# Design review: an antibody Fv against a helix-turn-helix regulator

The target is a helix-turn-helix transcriptional regulator from Pseudonocardiaceae.

Target sequence (residues cited without a prefix): MDPQGVMEDDRVRALLRALVRRVHELGPSGGVPLLDTEELGVRCLLLPMNPEPVDVLSPREREIARMVGLGHTNKMIAAVLEISLYTVSTHLRRIFAKLDVSTRAAMVAVLSDNHGLPKSG

Starting Fv (heavy chain H: and light chain L:, each numbered sequentially): VH: QVQLVQSGSELKKPGASVKVSCKASGYNFRDYFINWVRQAPGQGLEWMGWIDPFTGEPTYAQGFTGRFVFSLDTSVSTAYLQISSLKAEDTAVYYCARFYLDDFDDEDDEDSEDVWGQGTTVTVSS VL: DIQMTQSPSTLSASVGDRVTITCRASQSVYKWLAWYQQKPGKAPKLLIYKASTLASGVPSRFSGSGSGTEFTLTISSLQPDDFATYYCQQDFYTTLTFGQGTKLEIK

Here is the predicted structure of the unmutated complex.
Amino acid sequence: MDPQGVMEDDRVRALLRALVRRVHELGPSGGVPLLDTEELGVRCLLLPMNPEPVDVLSPREREIARMVGLGHTNKMIAAVLEISLYTVSTHLRRIFAKLDVSTRAAMVAVLSDNHGLPKSG
Amino acid sequence: QVQLVQSGSELKKPGASVKVSCKASGYNFRDYFINWVRQAPGQGLEWMGWIDPFTGEPTYAQGFTGRFVFSLDTSVSTAYLQISSLKAEDTAVYYCARFYLDDFDDEDDEDSEDVWGQGTTVTVSS
Amino acid sequence: DIQMTQSPSTLSASVGDRVTITCRASQSVYKWLAWYQQKPGKAPKLLIYKASTLASGVPSRFSGSGSGTEFTLTISSLQPDDFATYYCQQDFYTTLTFGQGTKLEIK
Repeated sequence: MDPQGVMEDDRVRALLRALVRRVHELGPSGGVPLLDTEELGVRCLLLPMNPEPVDVLSPREREIARMVGLGHTNKMIAAVLEISLYTVSTHLRRIFAKLDVSTRAAMVAVLSDNHGLPKSG
Repeated sequence: QVQLVQSGSELKKPGASVKVSCKASGYNFRDYFINWVRQAPGQGLEWMGWIDPFTGEPTYAQGFTGRFVFSLDTSVSTAYLQISSLKAEDTAVYYCARFYLDDFDDEDDEDSEDVWGQGTTVTVSS
Repeated sequence: DIQMTQSPSTLSASVGDRVTITCRASQSVYKWLAWYQQKPGKAPKLLIYKASTLASGVPSRFSGSGSGTEFTLTISSLQPDDFATYYCQQDFYTTLTFGQGTKLEIK
């Protein structure tokens, strides 16, 4: 049981967006936390989220990575996306570089762990 | 701007070796394969293969799996073609190239560009 | 490997002519066919990719057509700057192949 019902309120969500936007504009650059105060009778803590590995990929790279995760060969990816095998190969190398992996299996493992429910961390 | 600049022309004797350099600028070197293309005098273009600048792994066309070696120095964004045991038939212009990608419909207009080095003439004569 | 065969090997034409160059692949390359222009002492320049799409900055008098194994480059009204050698290239497979070239000469 959690406060998810509070977050579903449109007005609460709007206020939170405005708060985060304003705190960002005032710019404690790179600092952690972005906001930490108790003066309102509660502790208000804003922490930046770490980027997910998928977030470093372009939309086309995500699409190709998804197809690799489904077991598609480069030729099948080329056929579905209507692009050349040369272009598929180039995008895979860009994905590998961005994720610091060297195999399709390693790429899938990195993206699957970060796309699923956080079990261990 | 995206450029590939090759080393200067070479005059060699049979049996020697040559190393042609191809220095990239204006883009992220690790994002594109570097292709090598040969053109013998009066002849057409011949794709020799490519090298993956992230892993350093080369792919060679049929007929180029012996005396031809692709390599990289990523610290200076440079690709190399080395030809050992030179023969007269190796006399040619050698190009490096970054070929276009065919799925650049939104954000990567740079991918639509083919970029070629100016060519390096290797002459092998006794 | 895929063999790419161009015809004619040499073509003589005058300014203003419509010229056509053909390229035949030994097996299907679908629509992944590029056309290059090369002038003496210069690197090749991409004209057309995916059989019919003009590369950036290429004049509209150039056009390409075809799929599978047979492709055509057409120049609708030849200009002095168009005298060059033209190459087709298949770029579907991971081993790329050029045709042998067609030299377009002034008549």

All structures and binding effects here are model predictions, and experiments might show otherwise.

## Design 1: H:D106E

H:D106E lengthens an acidic CDR-H3 residue that has no stable contact with the target. Should the binder carry it, predicted affinity holds steady, and the starting design remains the current lead. The glutamate finds no partner either, which probably explains why the extra methylene matters so little.

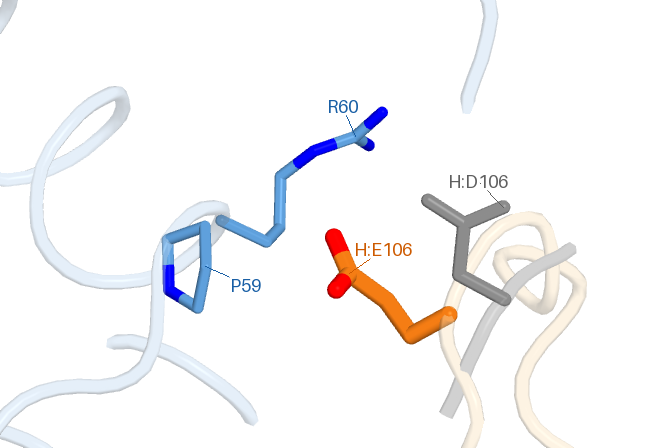
H:D106E near target P59 and R60, with the old side chain gray, the new one orange and target residues blue. In every panel, a dashed line is a polar contact in that particular model; the discussion ignores those that don't recur across predictions.

## Design 2: H:F33Y+H:D102Y+L:W32F

H:F33 in CDR-H1 lies against Y86, S89, T90 and R93. H:D102 in CDR-H3 touches I83 and hydrogen-bonds to T87 and the S84 backbone, while L:W32 in CDR-L1 covers the E82–S84 loop. Incorporating the three substitutions is predicted to reduce affinity. No reliable binding pose emerges, so the loss cannot be traced to any one of them.

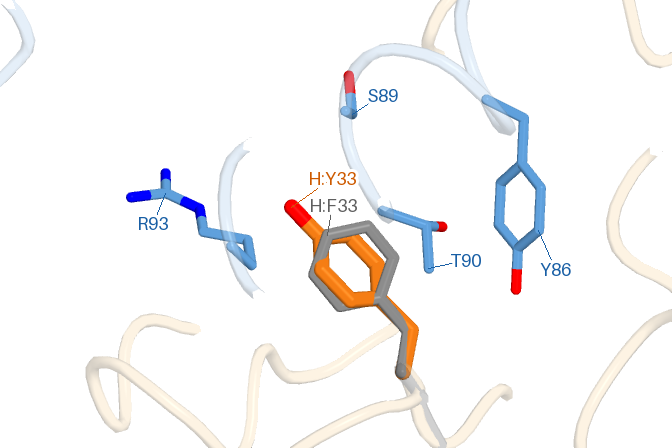
H:F33Y overlaid on the earlier pose, beside target Y86, S89, T90 and R93.

## Design 3: H:F33Y+H:F54Y+L:Y93K

Three aromatics change: H:F33 on the helix bearing Y86 and R93, H:F54 in CDR-H2 against A97, and L:Y93 in CDR-L3 against L85. Computationally, this binder compares unfavorably with the current lead. Its placement on the target is uncertain. H:F33Y is shared with design 2, which makes it a suspect, although neither design isolates it.

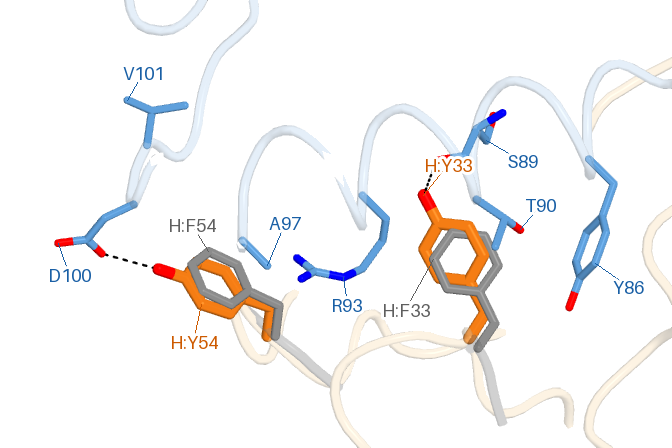
H:F33Y and H:F54Y with target residues including Y86, T90, R93 and A97.

## Design 4: L:T94V

L:T94V replaces a hydroxyl with a methyl on a CDR-L3 residue that only grazes L85 and S89. Should the binder carry it, affinity is expected to stay about level, and it is not kept. The valine rests against L85, while H:D102 loses contact with I83. These small changes may cancel.

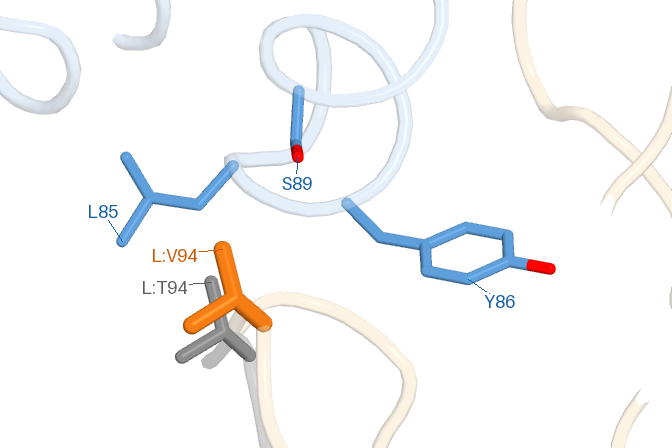
L:T94V beside target L85, Y86 and S89.

## Design 5: H:F54Y

H:F54Y adds a hydroxyl to the ring that sits on A97. Incorporating it leaves predicted affinity essentially unaltered, and the current lead stands. The tyrosine keeps A97 and also reaches R93, suggesting that the ring does the useful work and the hydroxyl is merely tolerated.

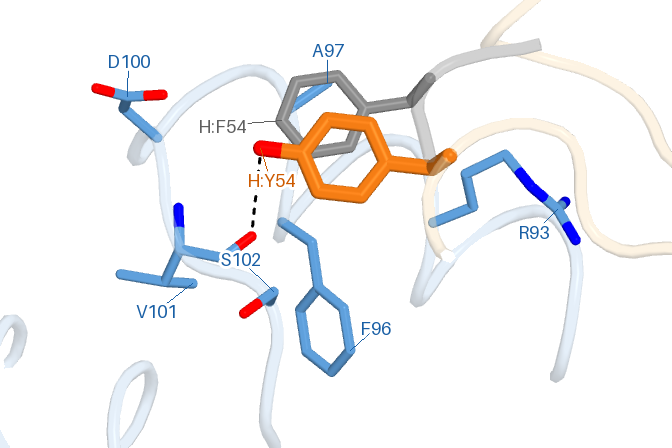
H:F54Y with target residues including R93, F96 and A97.

## Design 6: H:D52Y+L:F92Y

H:D52 in CDR-H2 forms a salt bridge with R93. L:F92 in CDR-L3 holds L85 through packing and a hydrogen bond between backbones. Computationally, the binder with tyrosine at both sites binds less well than the current lead. There is no dependable pose to inspect. Replacing an arginine's charge partner with a bulky neutral ring is a plausible cause, but L:F92Y may contribute.

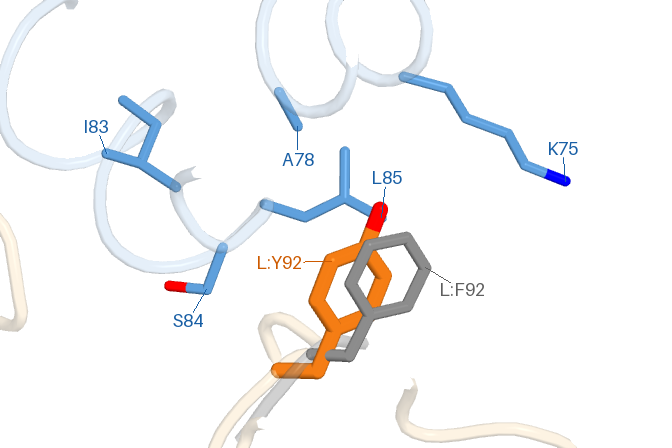
L:F92Y with target residues including I83, S84 and L85.

## Design 7: L:F92L+L:Y93L

Both CDR-L3 aromatics that contact L85 become leucine. Should the binder carry this pair, its modelled affinity stays about the same, and neither substitution is retained. The leucines only brush L85 and the backbone hydrogen bond disappears, but H:D102 and L:D91 gain packing against S84. That may compensate for the looser hold on L85.

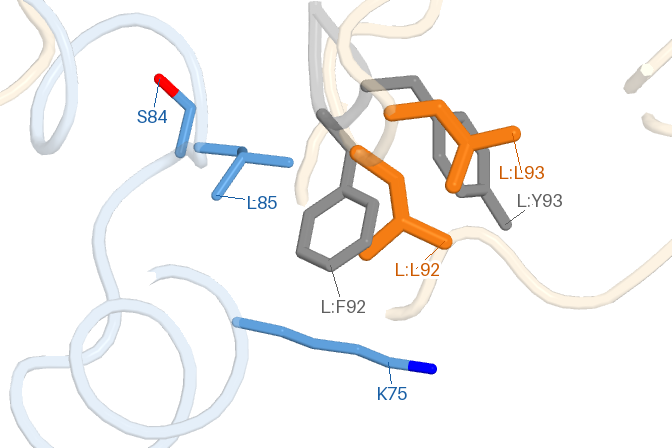
L:F92L+L:Y93L beside target K75, S84 and L85.

## Design 8: L:Y93W

L:Y93W enlarges a ring that lies against L85. Incorporating it is not expected to alter affinity, so the tyrosine stays. The tryptophan spans L85 and K75, while H:F33 loses contact with T90. Extra aromatic surface here seems to bring no net benefit.

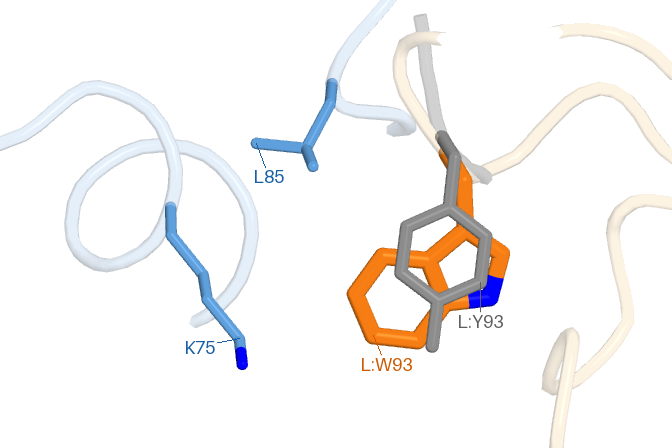
L:Y93W beside target K75 and L85.

## Design 9: H:F33N+H:L101I+H:F104Q

H:F33 covers Y86, S89, T90 and R93. In CDR-H3, H:L101 touches Y86 and T90, and H:F104 has no lasting contact. Computationally, the binder carrying all three substitutions compares favorably with the current lead and replaces it.

H:N33 hydrogen-bonds to Y86 and T90, H:I101 disengages, and H:Q104 skims R60 and E82. R93 loses its salt bridge to H:D52 but gains packing from H:W50 and H:T55 and a hydrogen bond from H:T59. A small amide may suit this hydroxyl-rich helix face better than a phenyl ring and let CDR-H2 settle closer, though the gain belongs to the three together.

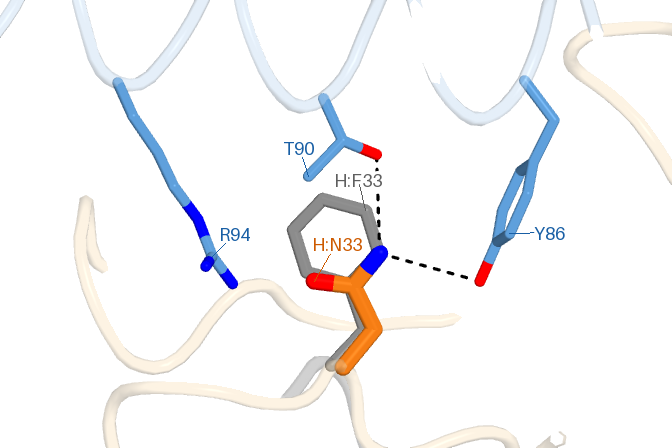
H:F33N near target Y86, T90 and R94, with the old binder overlaid on the new pose.

## Design 10: H:F54L

H:F54L removes a ring that now spans R94, A97 and K98. Should the binder carry it, predicted affinity falls. Leucine reaches only R94, and the contacts of H:T55 with R94 and L:Y30 with K75 also go. Since tyrosine is tolerated in design 5, a broad ring probably suits the patch formed by A97 and the aliphatic stems of its basic neighbors.

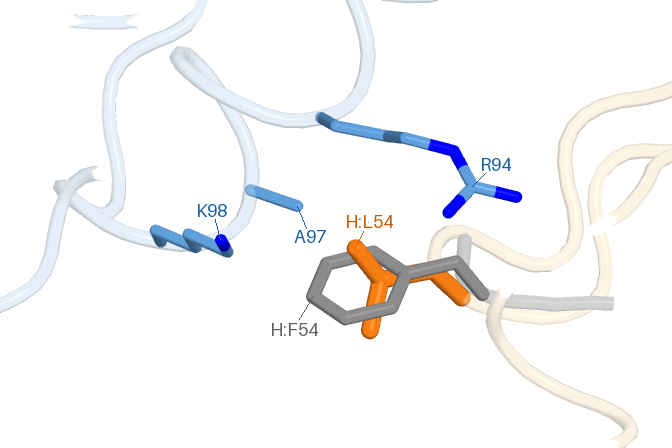
H:F54L beside target R94, A97 and K98.

## Design 11: H:N33Y

H:N33Y puts a ring in place of the amide that bonds to Y86 and T90. Incorporating it reduces computed affinity. The tyrosine leans on Y86 but makes neither hydrogen bond. R93 loses both H:W50 packing and its salt bridge to H:E57, and L:Y30 leaves K75. Tyrosine is thus unfavorable on its own here, in line with designs 2 and 3, perhaps because its bulk holds neighboring residues off the helix.

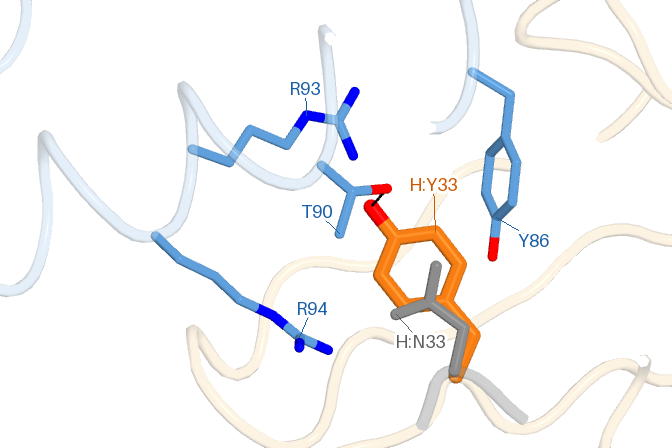
H:N33Y beside target Y86, T90, R93 and R94.

## Design 12: H:P58T+L:Y30V

H:P58 in CDR-H2 makes no consistent contact, and L:Y30 in CDR-L1 rests on K75. Computationally, the binder carrying both substitutions binds more favorably and becomes the current lead.

Neither new residue engages the target. The salt bridge from H:D52 to R93 returns, while hydrogen bonds from H:N33 to T90 and H:T59 to R93 are lost. Removing proline may let CDR-H2 adjust around R93, but the contacts do not clearly explain the gain or show which substitution supplies it.

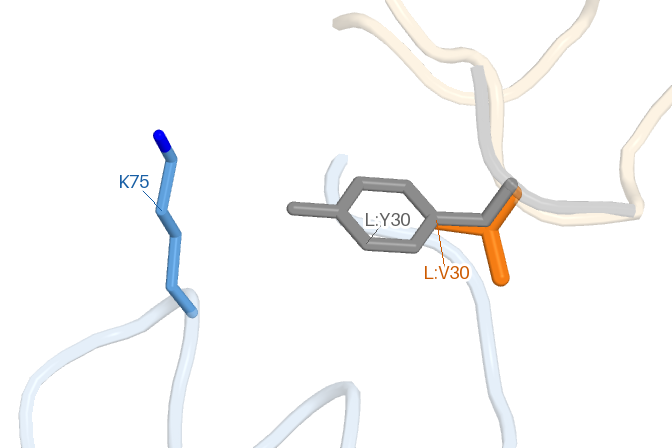
L:Y30V near target K75.

## Design 13: H:T55L

H:T55L places a larger, nonpolar side chain where a CDR-H2 threonine nestles against R93 and R94. Should the binder carry it, affinity is predicted to fall sharply. The leucine contacts F96 instead and the binder shifts, losing the H:D31 backbone hydrogen bond to R94 and H:E57 packing on R93. The space beside the arginines appears to need something small or polar, and a new hydrophobic contact does not repay the disruption.

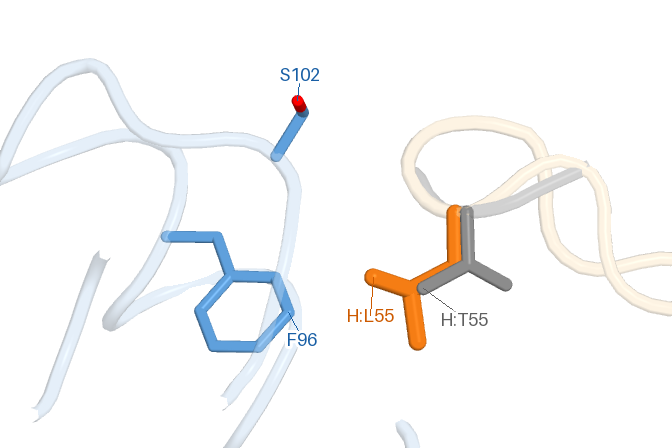
H:T55L near target F96 and S102, with the old binder overlaid on the new pose.

## Design 14: H:Y32H+H:D105W+L:Y93E

H:Y32 in CDR-H1 grazes R94, H:D105 in CDR-H3 lies against R60, and L:Y93 contacts L85. Incorporating the three substitutions is expected to reduce affinity. H:H32 remains marginal, H:W105 covers P59 and R60, and L:E93 leaves L85 for a faint contact with Y86. Removing an acid beside R60 and placing a charge beside hydrophobic L85 are both plausible costs, which this design cannot separate.

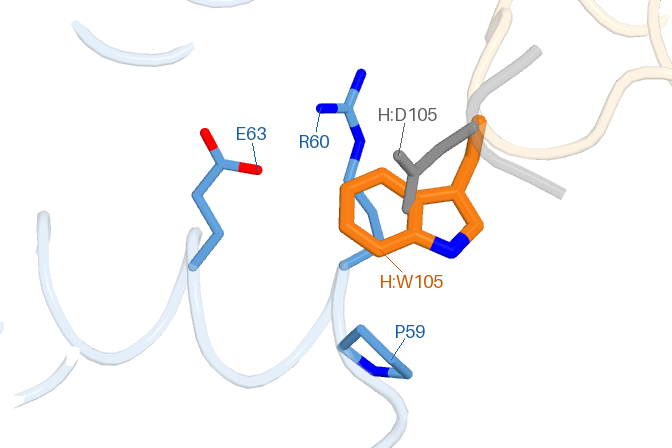
H:D105W beside target P59, R60 and E63.

## Design 15: H:S112G

H:S112G removes a CDR-H3 side chain with no regular target partner. Computationally, this binder performs comparably to the current lead, which is retained. Glycine makes no contact either, consistent with a position outside the interface.

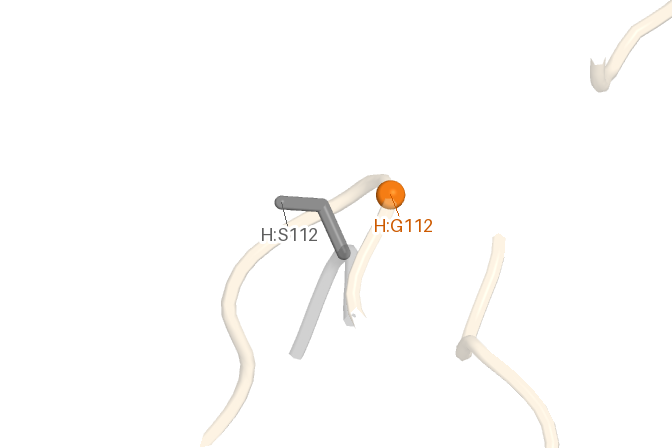
H:S112G with the old binder overlaid on the new pose and no target residue near enough to draw.

## Design 16: H:D103G

H:D103G removes a CDR-H3 side chain that forms a salt bridge with R60, hydrogen-bonds to H91 and touches I83 and T87. Should the binder carry it, predicted affinity rises, making this the current lead.

Glycine itself has no stable contact, but its neighbors rearrange. H:I101 and H:D102 now lie against Y86, and H:D102 trades its hydrogen bonds to S84 for one to Y86. The H:E57 salt bridge to R93 is lost. In this pose H:Q104 bonds to S84 and T87, while H:D105 engages R60 and H91. Glycine's flexibility probably lets the loop reseat, with another aspartate filling the vacated role.

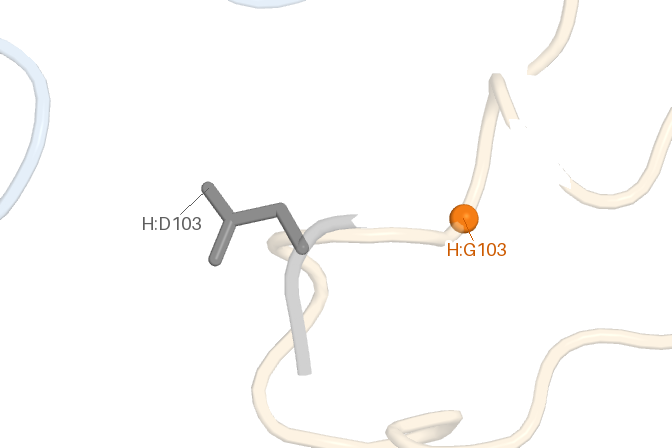
H:D103G with the old binder overlaid on the new pose and no target residue within drawing range.

## Design 17: H:Y32E+H:W50Q+L:F92L

H:Y32 lightly touches R94, and H:W50 in CDR-H2 lies against Y86 and R93. L:F92 contacts S84 and L85 and forms backbone hydrogen bonds with L85 and Y86. Incorporating the three substitutions greatly reduces predicted affinity. No trustworthy pose is available. Losing the broad indole of H:W50 is a likely cause, since L:F92L is tolerated in design 7, but that background differs and H:Y32E is untested alone.

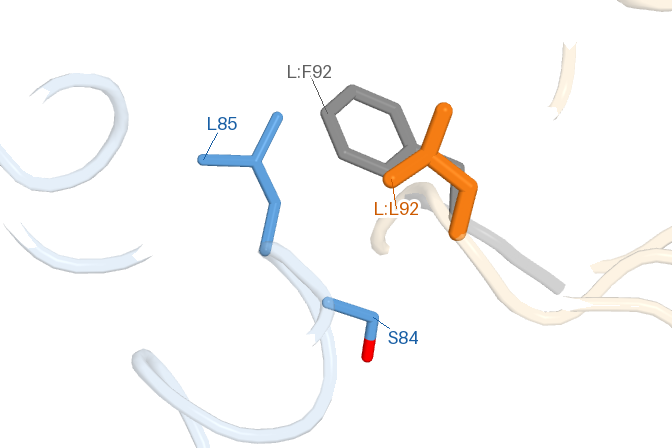
L:F92L beside target S84 and L85.

## Final design and what the target wants

The best design overall is design 16, carrying H:F33N+H:P58T+H:L101I+H:D103G+H:F104Q+L:Y30V. It is predicted to bind far better than the starting Fv, and its interface is modelled with confidence.

Final sequence: VH: QVQLVQSGSELKKPGASVKVSCKASGYNFRDYNINWVRQAPGQGLEWMGWIDPFTGETTYAQGFTGRFVFSLDTSVSTAYLQISSLKAEDTAVYYCARFYIDGQDDEDDEDSEDVWGQGTTVTVSS VL: DIQMTQSPSTLSASVGDRVTITCRASQSVVKWLAWYQQKPGKAPKLLIYKASTLASGVPSRFSGSGSGTEFTLTISSLQPDDFATYYCQQDFYTTLTFGQGTKLEIK

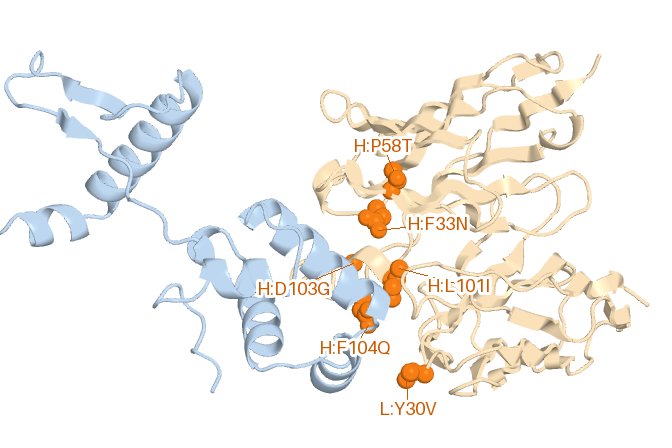
The whole final complex, with the target pale blue, the binder pale orange and side chains that differ from the start as orange spheres.

The predictions favor a binder that follows the target helix from L85 to K98. Around Y86, they favor small hydrogen-bonding side chains at H:33 and H:102, with nonpolar packing from H:W50, H:I101 and L:L96. R93 and R94 are served by an acid at H:52, a compact threonine at H:55 and the H:D31 backbone, while an aromatic ring at H:54 covers A97 and K98.

In CDR-H3, the favored arrangement is glycine at H:103, an amide at H:104 for S84 and T87, and an acid at H:105 for R60 and H91. L:W32, L:F92 and L:Y93 cover I83 through L85, and the last two accept some other hydrophobic residues without predicted gain.

The predictions argue against tyrosine at H:33, leucine at H:54 and especially leucine at H:55. Replacing H:W50 or H:D52, or putting a charge at L:93, also looks risky, although that evidence comes only from combined substitutions.